Biochemist: The target is a STY0301 family protein from Roseomonas: MLRLAVIGLALTIVAPANGQEELPACPETIAVTDATQGAAPAGWQHFQRDMPHRLIDIRFYAGPPAEGRFVEPVAGSGRGTVVSMRYGLPAVEGPVWMSCVYAATAHVLVRQLTGPFPPHVRVNHDRADGRTFITYN

The starting minibinder is: MAEIKVKNPKLKKKAIKFLRKLGAEVDDNGRLLKDDVDVFLKEYPDVLFIVVPDKNGEVHPKKFRADDED

The two are predicted to dock like this:
Amino acid sequence: MLRLAVIGLALTIVAPANGQEELPACPETIAVTDATQGAAPAGWQHFQRDMPHRLIDIRFYAGPPAEGRFVEPVAGSGRGTVVSMRYGLPAVEGPVWMSCVYAATAHVLVRQLTGPFPPHVRVNHDRADGRTFITYN
Amino acid sequence: MAEIKVKNPKLKKKAIKFLRKLGAEVDDNGRLLKDDVDVFLKEYPDVLFIVVPDKNGEVHPKKFRADDED
């Protein structure tokens, strides 16, 4: 007998936390195709640069993004080249949406999150390499 | 290029005052006059988070609310 996990349980239950406590990953880049509303002015040409847009921020909404109700971080901090904002998502009433924000475009990705949420979510920006990433400490 | 980007004027004034308290040379429009301090800002409608590493690498996190008197 054998199923220490079945009886000991807590070990097995704790082990599968990998799917429930992690938020979805924002893509590191997105591609956006702009549309123009007509011919360029005389003497000019439209030119679409082939430019990936890098992830520069991650924000959260309390409720649908169209309502514009941002979840405020509970604290800001920094260490070395890294600046962090910490969020207490479990304290948010109602649905939580995640937003991935990208450089040089107004286009964002949004996604409704499912709980339970990690108790501490840090959005980090590392100035050394321009990365934006989440940690759970 | 070194101007703090803050939309809410009350929050901008608080940020400037805080930066000056840390010894940064910043004008009334939020322009940093020296390249000796980095400023990281995240603005929400009524809240500004500001993180400032100083020249020694010490970090000075602060939160400002637009409606606070302090």

Structural biologist: Every structure and binding outcome here is computed, and none is measured.

Biochemist: I'm considering a binder with Asp38 to Glu, Tyr44 to Met and Arg65 to Lys. Is it predicted to bind better or worse than the start?

Structural biologist: Worse, with no reliable pose. Originally, Asp38 and Arg65 form salt bridges with target Arg127 and Glu72, while Tyr44 rests against target Phe70 and Pro73 and hydrogen-bonds to Tyr87. Both charges survive, so the lost ring is my suspect.

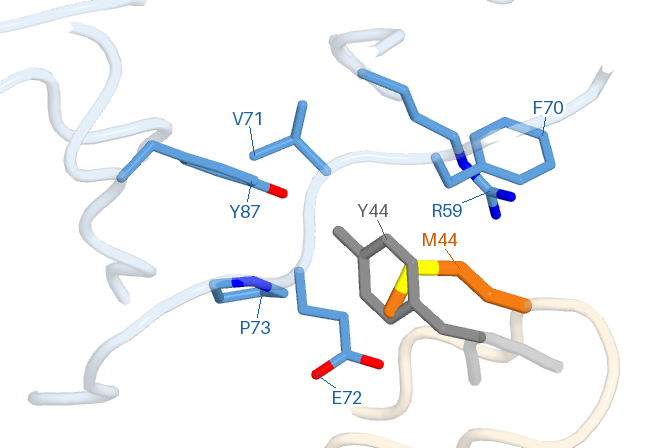
Tyr44 to Met near target Phe70, Pro73 and Tyr87, with the old side chain gray, the new orange and target residues blue. In every panel, a dashed line is a polar contact in that particular model; the description keeps to bonds found in a majority of the models.

Biochemist: Is predicted binding impaired by Val51 to Met, Pro53 to Phe and Arg65 to Phe?

Structural biologist: Yes, severely, and the binder's placement becomes uncertain. Val51 lies against target Val83, and Pro53 only grazes target Arg127. Phenylalanine cannot replace Arg65's salt bridge, and methionine may crowd its site, but the effects aren't separable.

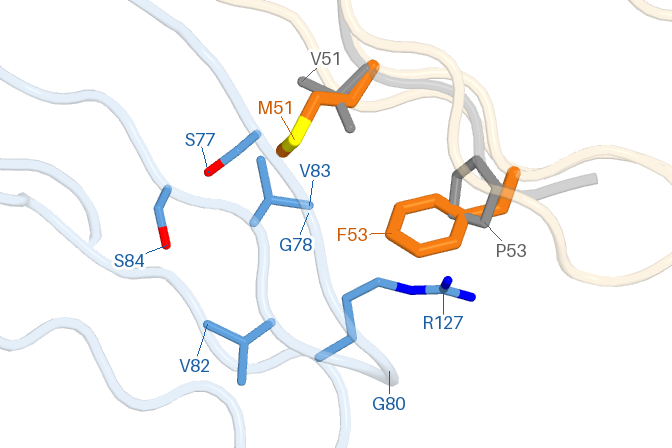
Val51 to Met and Pro53 to Phe, overlaid on the parent's pose, near target Val83 and Arg127.

Biochemist: Would Leu41 to Ile, Tyr44 to Met and Pro61 to Gly hurt binding?

Structural biologist: Yes, they're predicted to hurt badly, leaving no dependable pose. Leu41 has no lasting target contact, while Pro61 touches target Gly76. Glycine may loosen that binder strand, and position 44 again loses its ring.

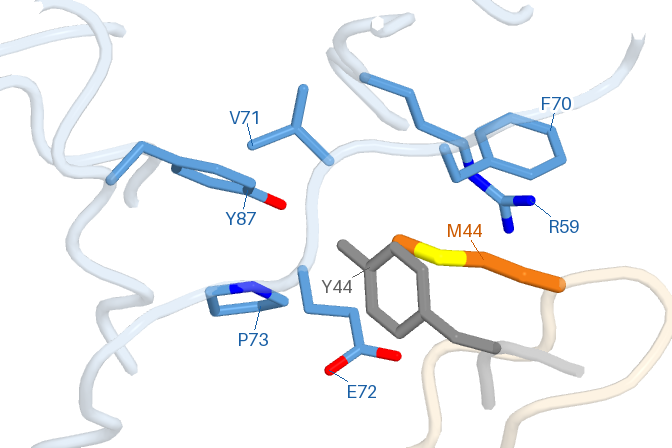
Tyr44 to Met beside target Phe70, Pro73 and Tyr87.

Biochemist: Are Tyr44 to Leu, Val51 to Leu and Lys63 to Asn favourable or unfavourable?

Structural biologist: Strongly unfavourable in the prediction, with no settled pose. Lys63 merely brushes target Glu72, so the leucines look more suspect. Hydrophobicity alone may not replace tyrosine's flat face against target Phe70 and Pro73.

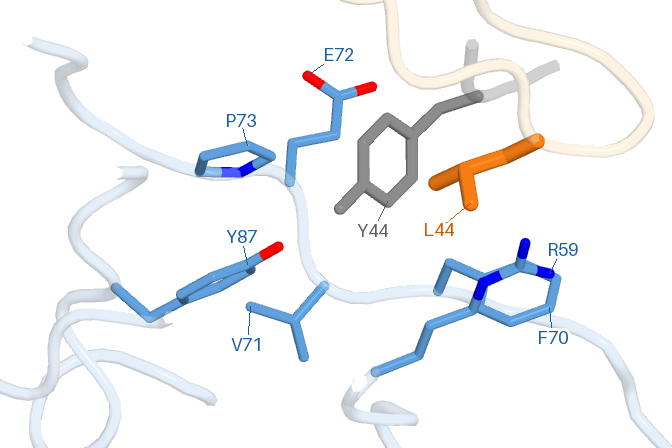
Tyr44 to Leu beside target Phe70, Pro73 and Tyr87.

Biochemist: Should I expect better or worse binding from Phe40 to Ile with Tyr44 to Glu?

Structural biologist: Far worse; the model cannot place it reliably. Phe40 covers target Val83, His125 and Arg127. Both rings disappear, and glutamate could bring negative charge near target Glu72.

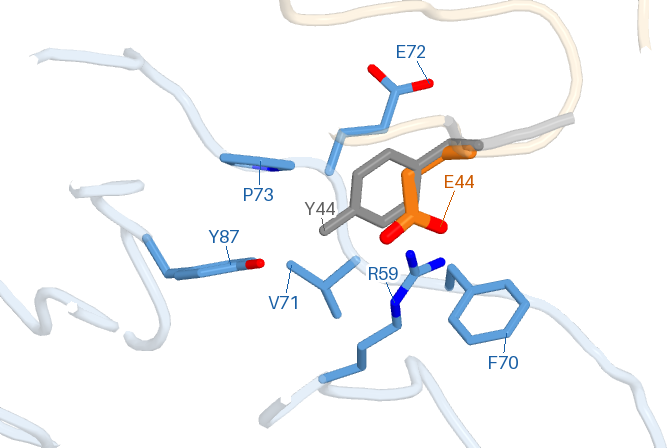
Tyr44 to Glu, overlaid on the parent's pose, near target Phe70, Glu72 and Pro73.

Biochemist: Do Phe40 to Leu and Glu43 to Asp impair binding?

Structural biologist: Yes, predicted binding falls sharply, without a trustworthy pose. Glu43 hydrogen-bonds to target Arg59 through its backbone, which aspartate could also do. I lean towards leucine covering Phe40's patch poorly, though aspartate also favours strands less.

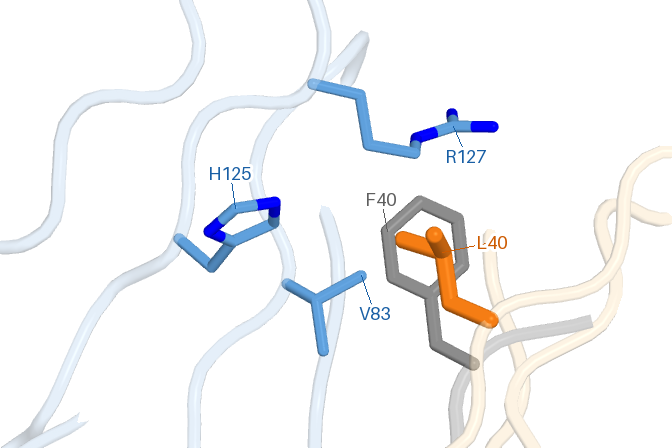
Phe40 to Leu near target Val83, His125 and Arg127.

Biochemist: Would Val47 to Thr and Phe49 to Trp hurt?

Structural biologist: No, they should help greatly. Val47 simply touches target Glu72, whereas threonine keeps the branched shape and adds a hydrogen bond to it. Tryptophan retains Phe49's contacts with target Pro73 and Met85 and extends over Ala75 and Gly76, whose smallness probably leaves room. Either change could drive the gain, and both enter the parent sequence.

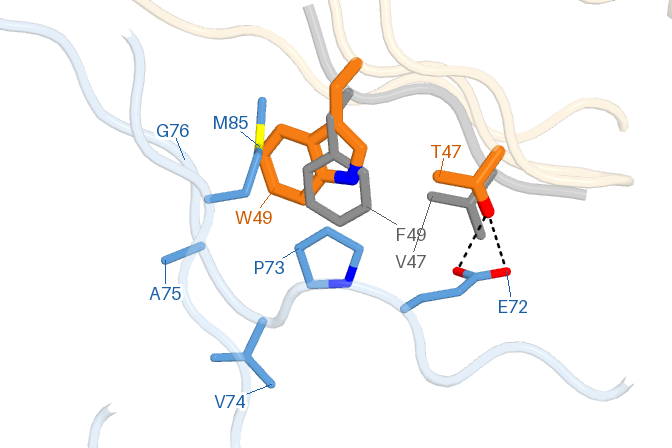
Phe49 to Trp and Val47 to Thr with target Glu72, Pro73, Ala75, Gly76 and Met85.

Biochemist: How would you rate Glu43 to Ser, Pro45 to Phe and Arg65 to Tyr?

Structural biologist: Very unfavourable for predicted binding, with no convincing pose. Arg65 now scarcely reaches target Glu72, but Pro45 sits in a binder loop against target Phe70. Replacing it may reshape that loop, and losing Glu43's charge near target Arg59 could contribute.

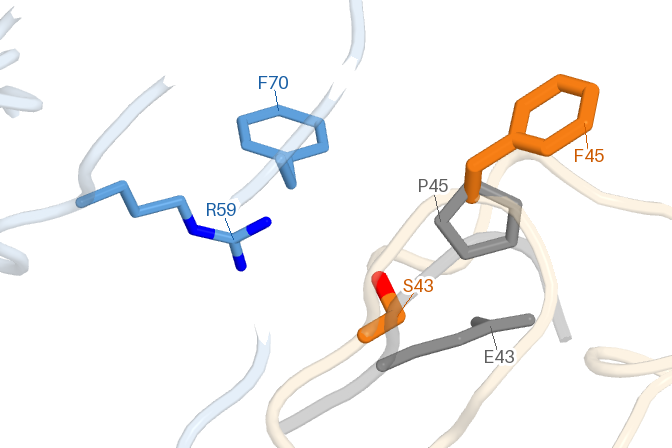
Glu43 to Ser and Pro45 to Phe near target Arg59 and Phe70.

Biochemist: Would a design with Phe40 to Tyr and Tyr44 to Pro bind better or worse?

Structural biologist: Much worse by prediction, and its placement is unresolved. In this parent, Phe40 contacts target Val83, Met85 and His125, and Tyr44 also reaches target Arg59 and Glu72. Proline removes both that ring and a backbone hydrogen-bond donor, making it the likelier cause.

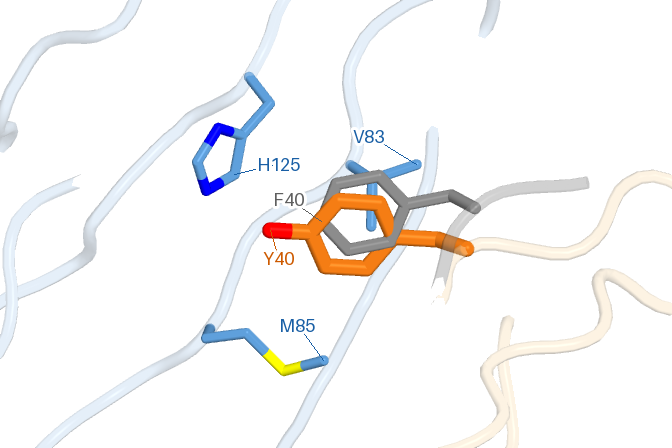
Phe40 to Tyr near target Val83, Met85 and His125.

Biochemist: Is binding impaired by Phe40 to Tyr with Pro61 to Ala?

Structural biologist: No, it's predicted to be preserved, and the parent sequence stays. Tyrosine covers the same target residues as phenylalanine, while alanine keeps target Gly76 but loses Ser77. That strengthens the case against Pro44 in the previous design.

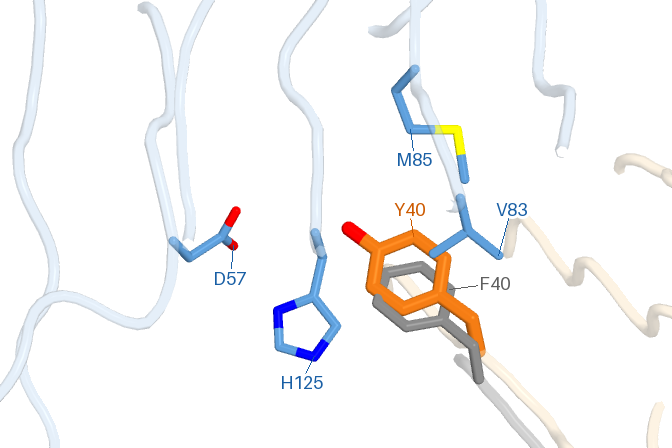
Phe40 to Tyr with target Asp57, Val83, Met85 and His125.

Biochemist: Would Lys42 to Arg, Pro53 to Thr and Pro61 to Met hurt?

Structural biologist: Yes, they're predicted to hurt. Arginine keeps lysine's salt bridge to target Asp57 and trades a hydrogen bond to Tyr87 for bonds to His125 and the Ile56 backbone, but its charge sits close to target Arg59. Thr53 gains a hydrogen bond to target Arg127, Met61 keeps proline's contacts, and binder Tyr44 loses target Phe70. Repulsion and lost packing may outweigh the new bonds.

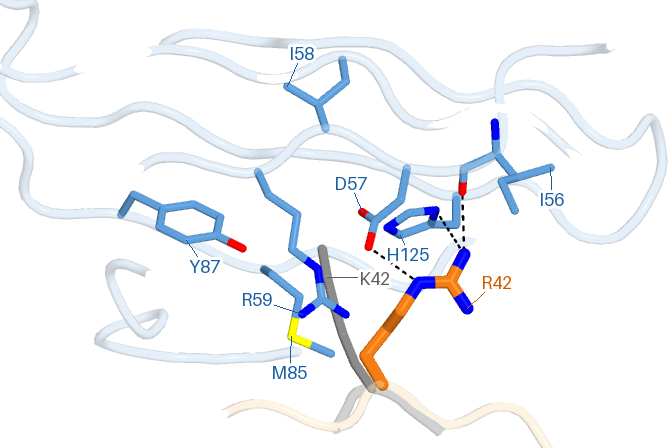
Lys42 to Arg among target Ile56, Asp57, Arg59, Tyr87 and His125.

Biochemist: Are Phe40 to Gly, Lys42 to Asn and Tyr44 to Pro favourable or unfavourable?

Structural biologist: Heavily unfavourable, as modelled, with no credible pose. They strip one binder strand of its rings and its charge partner for target Asp57, and glycine and proline probably destabilise the strand itself.

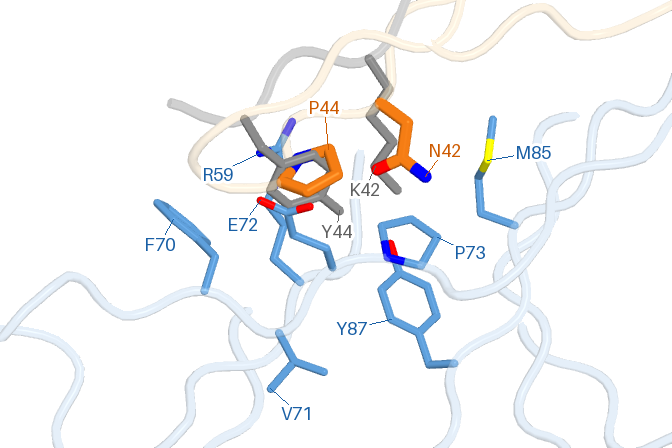
Lys42 to Asn and Tyr44 to Pro, overlaid on the parent's pose, near target Arg59, Phe70 and Tyr87.

Biochemist: If I order Glu43 to Asp with Tyr44 to Ser, should I expect better or worse binding?

Structural biologist: Far worse, and the pose is indeterminate. Serine has a hydroxyl but is probably too short to reach target Tyr87 or cover Phe70 and Pro73. Asp43 may also weaken the strand's hold on target Arg59.

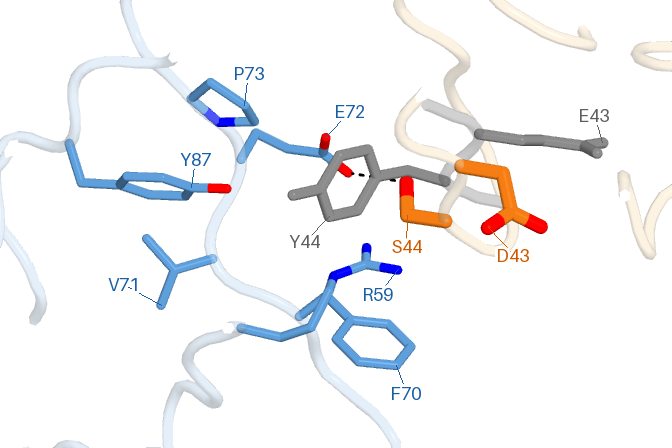
Tyr44 to Ser and Glu43 to Asp near target Arg59, Phe70, Pro73 and Tyr87.

Biochemist: Do Tyr44 to Phe, Trp49 to Phe and Pro61 to Asn impair binding?

Structural biologist: No, predicted binding holds about level, so the parent is unchanged. Phe44 loses the hydrogen bond to target Tyr87 but keeps the packing, suggesting the ring matters more than the hydroxyl. Phe49 gives up target Ala75 and Gly76 while touching Glu72, and Asn61 keeps Gly76. Tryptophan thus looks dispensable in this combination.

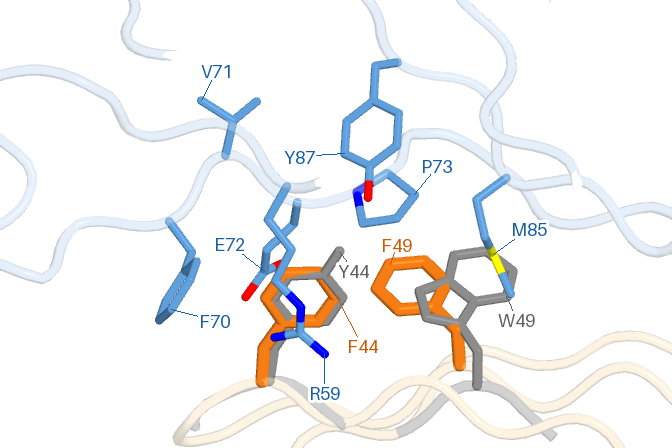
Tyr44 to Phe and Trp49 to Phe with target Phe70, Glu72, Pro73, Met85 and Tyr87.

Biochemist: Would Lys5 to Val, Phe40 to Tyr and Pro53 to Phe hurt?

Structural biologist: No, they should help a great deal, and all join the parent sequence. Position 5 makes no steady target contact either way, and Tyr40 keeps phenylalanine's partners. Where proline hardly met target Arg127, Phe53 packs against it, Gly78 and Val83. Binder Lys42 also gains a hydrogen bond to target Ile58's backbone. The added ring is the likeliest contributor, though it isn't isolated and earlier accompanied a large loss alongside Met51 and Phe65.

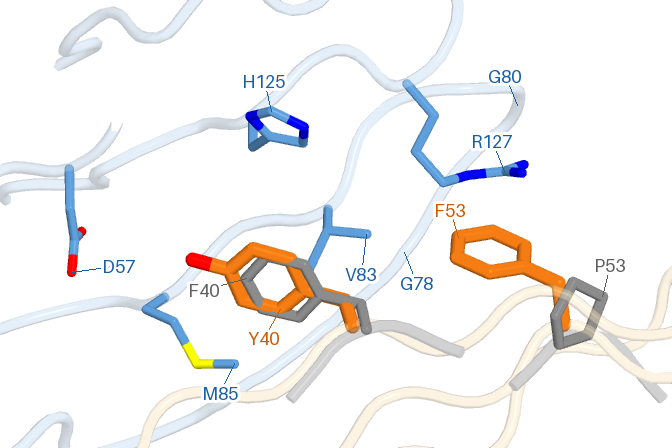
Phe40 to Tyr and Pro53 to Phe with target Gly78, Val83, Met85, His125 and Arg127.

Biochemist: How do Leu41 to Val and Pro61 to Ala rate?

Structural biologist: They look neutral in the prediction and aren't carried forward. Neither residue at 41 steadily touches the target. Alanine only skims target Gly76 and Ser77, so proline's packing on Gly76 seems to add little.

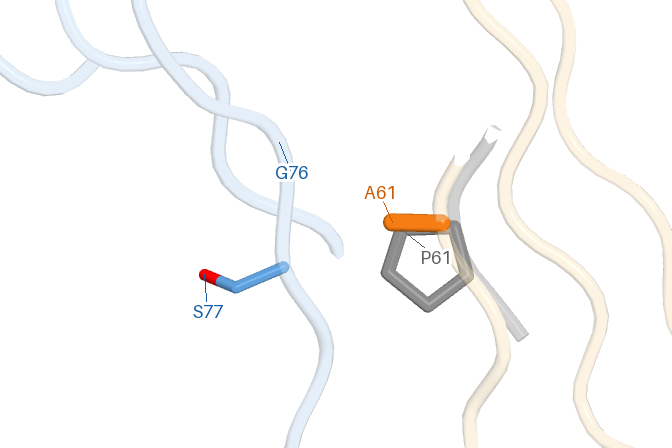
Pro61 to Ala beside target Gly76 and Ser77.

Biochemist: Is Asp38 to Gln with Tyr44 to Asn expected to bind better or worse?

Structural biologist: Much worse. Glutamine reduces the salt bridge with target Arg127 to a hydrogen bond. Asparagine hydrogen-bonds to target Arg59 and the Phe70 backbone but loses Pro73 and Tyr87, while binder Pro45 slips off target Phe70. The new polar contacts apparently cannot replace a ring and a charge pair.

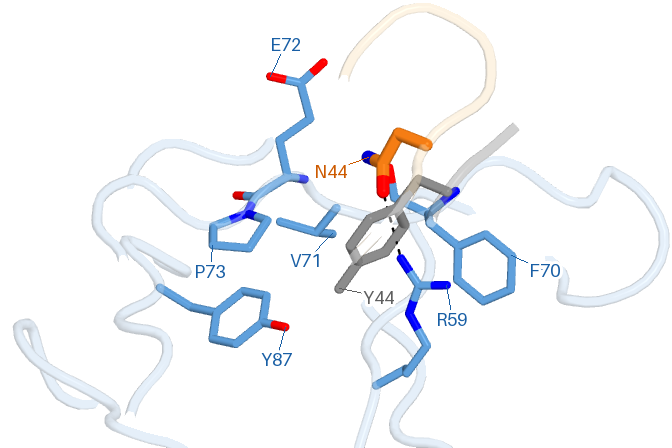
Tyr44 to Asn with target Arg59, Phe70, Glu72, Pro73 and Tyr87.

Biochemist: Which design is best overall?

Structural biologist: The one combining Lys5 to Val, Phe40 to Tyr, Val47 to Thr, Phe49 to Trp and Pro53 to Phe, predicted with a confident interface to bind far better than the start: MAEIVVKNPKLKKKAIKFLRKLGAEVDDNGRLLKDDVDVYLKEYPDTLWIVVFDKNGEVHPKKFRADDED

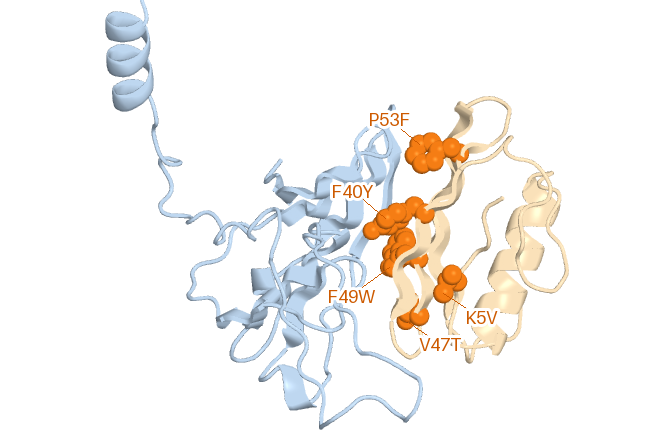
The final complex, with the target pale blue, the binder pale orange and side chains differing from the start as orange spheres.

Biochemist: What does this target want from a binder?

Structural biologist: The predictions favour aromatic rings across its exposed strands and neighbouring loops. Binder position 40 suits Phe or Tyr over target Val83, Met85 and His125, and position 44 suits either against target Phe70 and Pro73. Position 49 takes Trp or Phe over target Pro73 and Met85, and Phe53 extends coverage to target Gly78 and Arg127.

Around those rings, they favour binder Asp38 opposite target Arg127, Lys42 opposite Asp57, Glu43's backbone against Arg59 and Thr47 hydrogen-bonding to Glu72. Binder Pro45 and Val51 are worth retaining, while positions 41 and 61 look more tolerant.

Above all, avoid non-aromatic residues at 40 or 44: every design containing one is predicted to bind worse, although each also carries other changes. Be wary, too, of proline or glycine in that strand, and of arginine at 42 near target Arg59.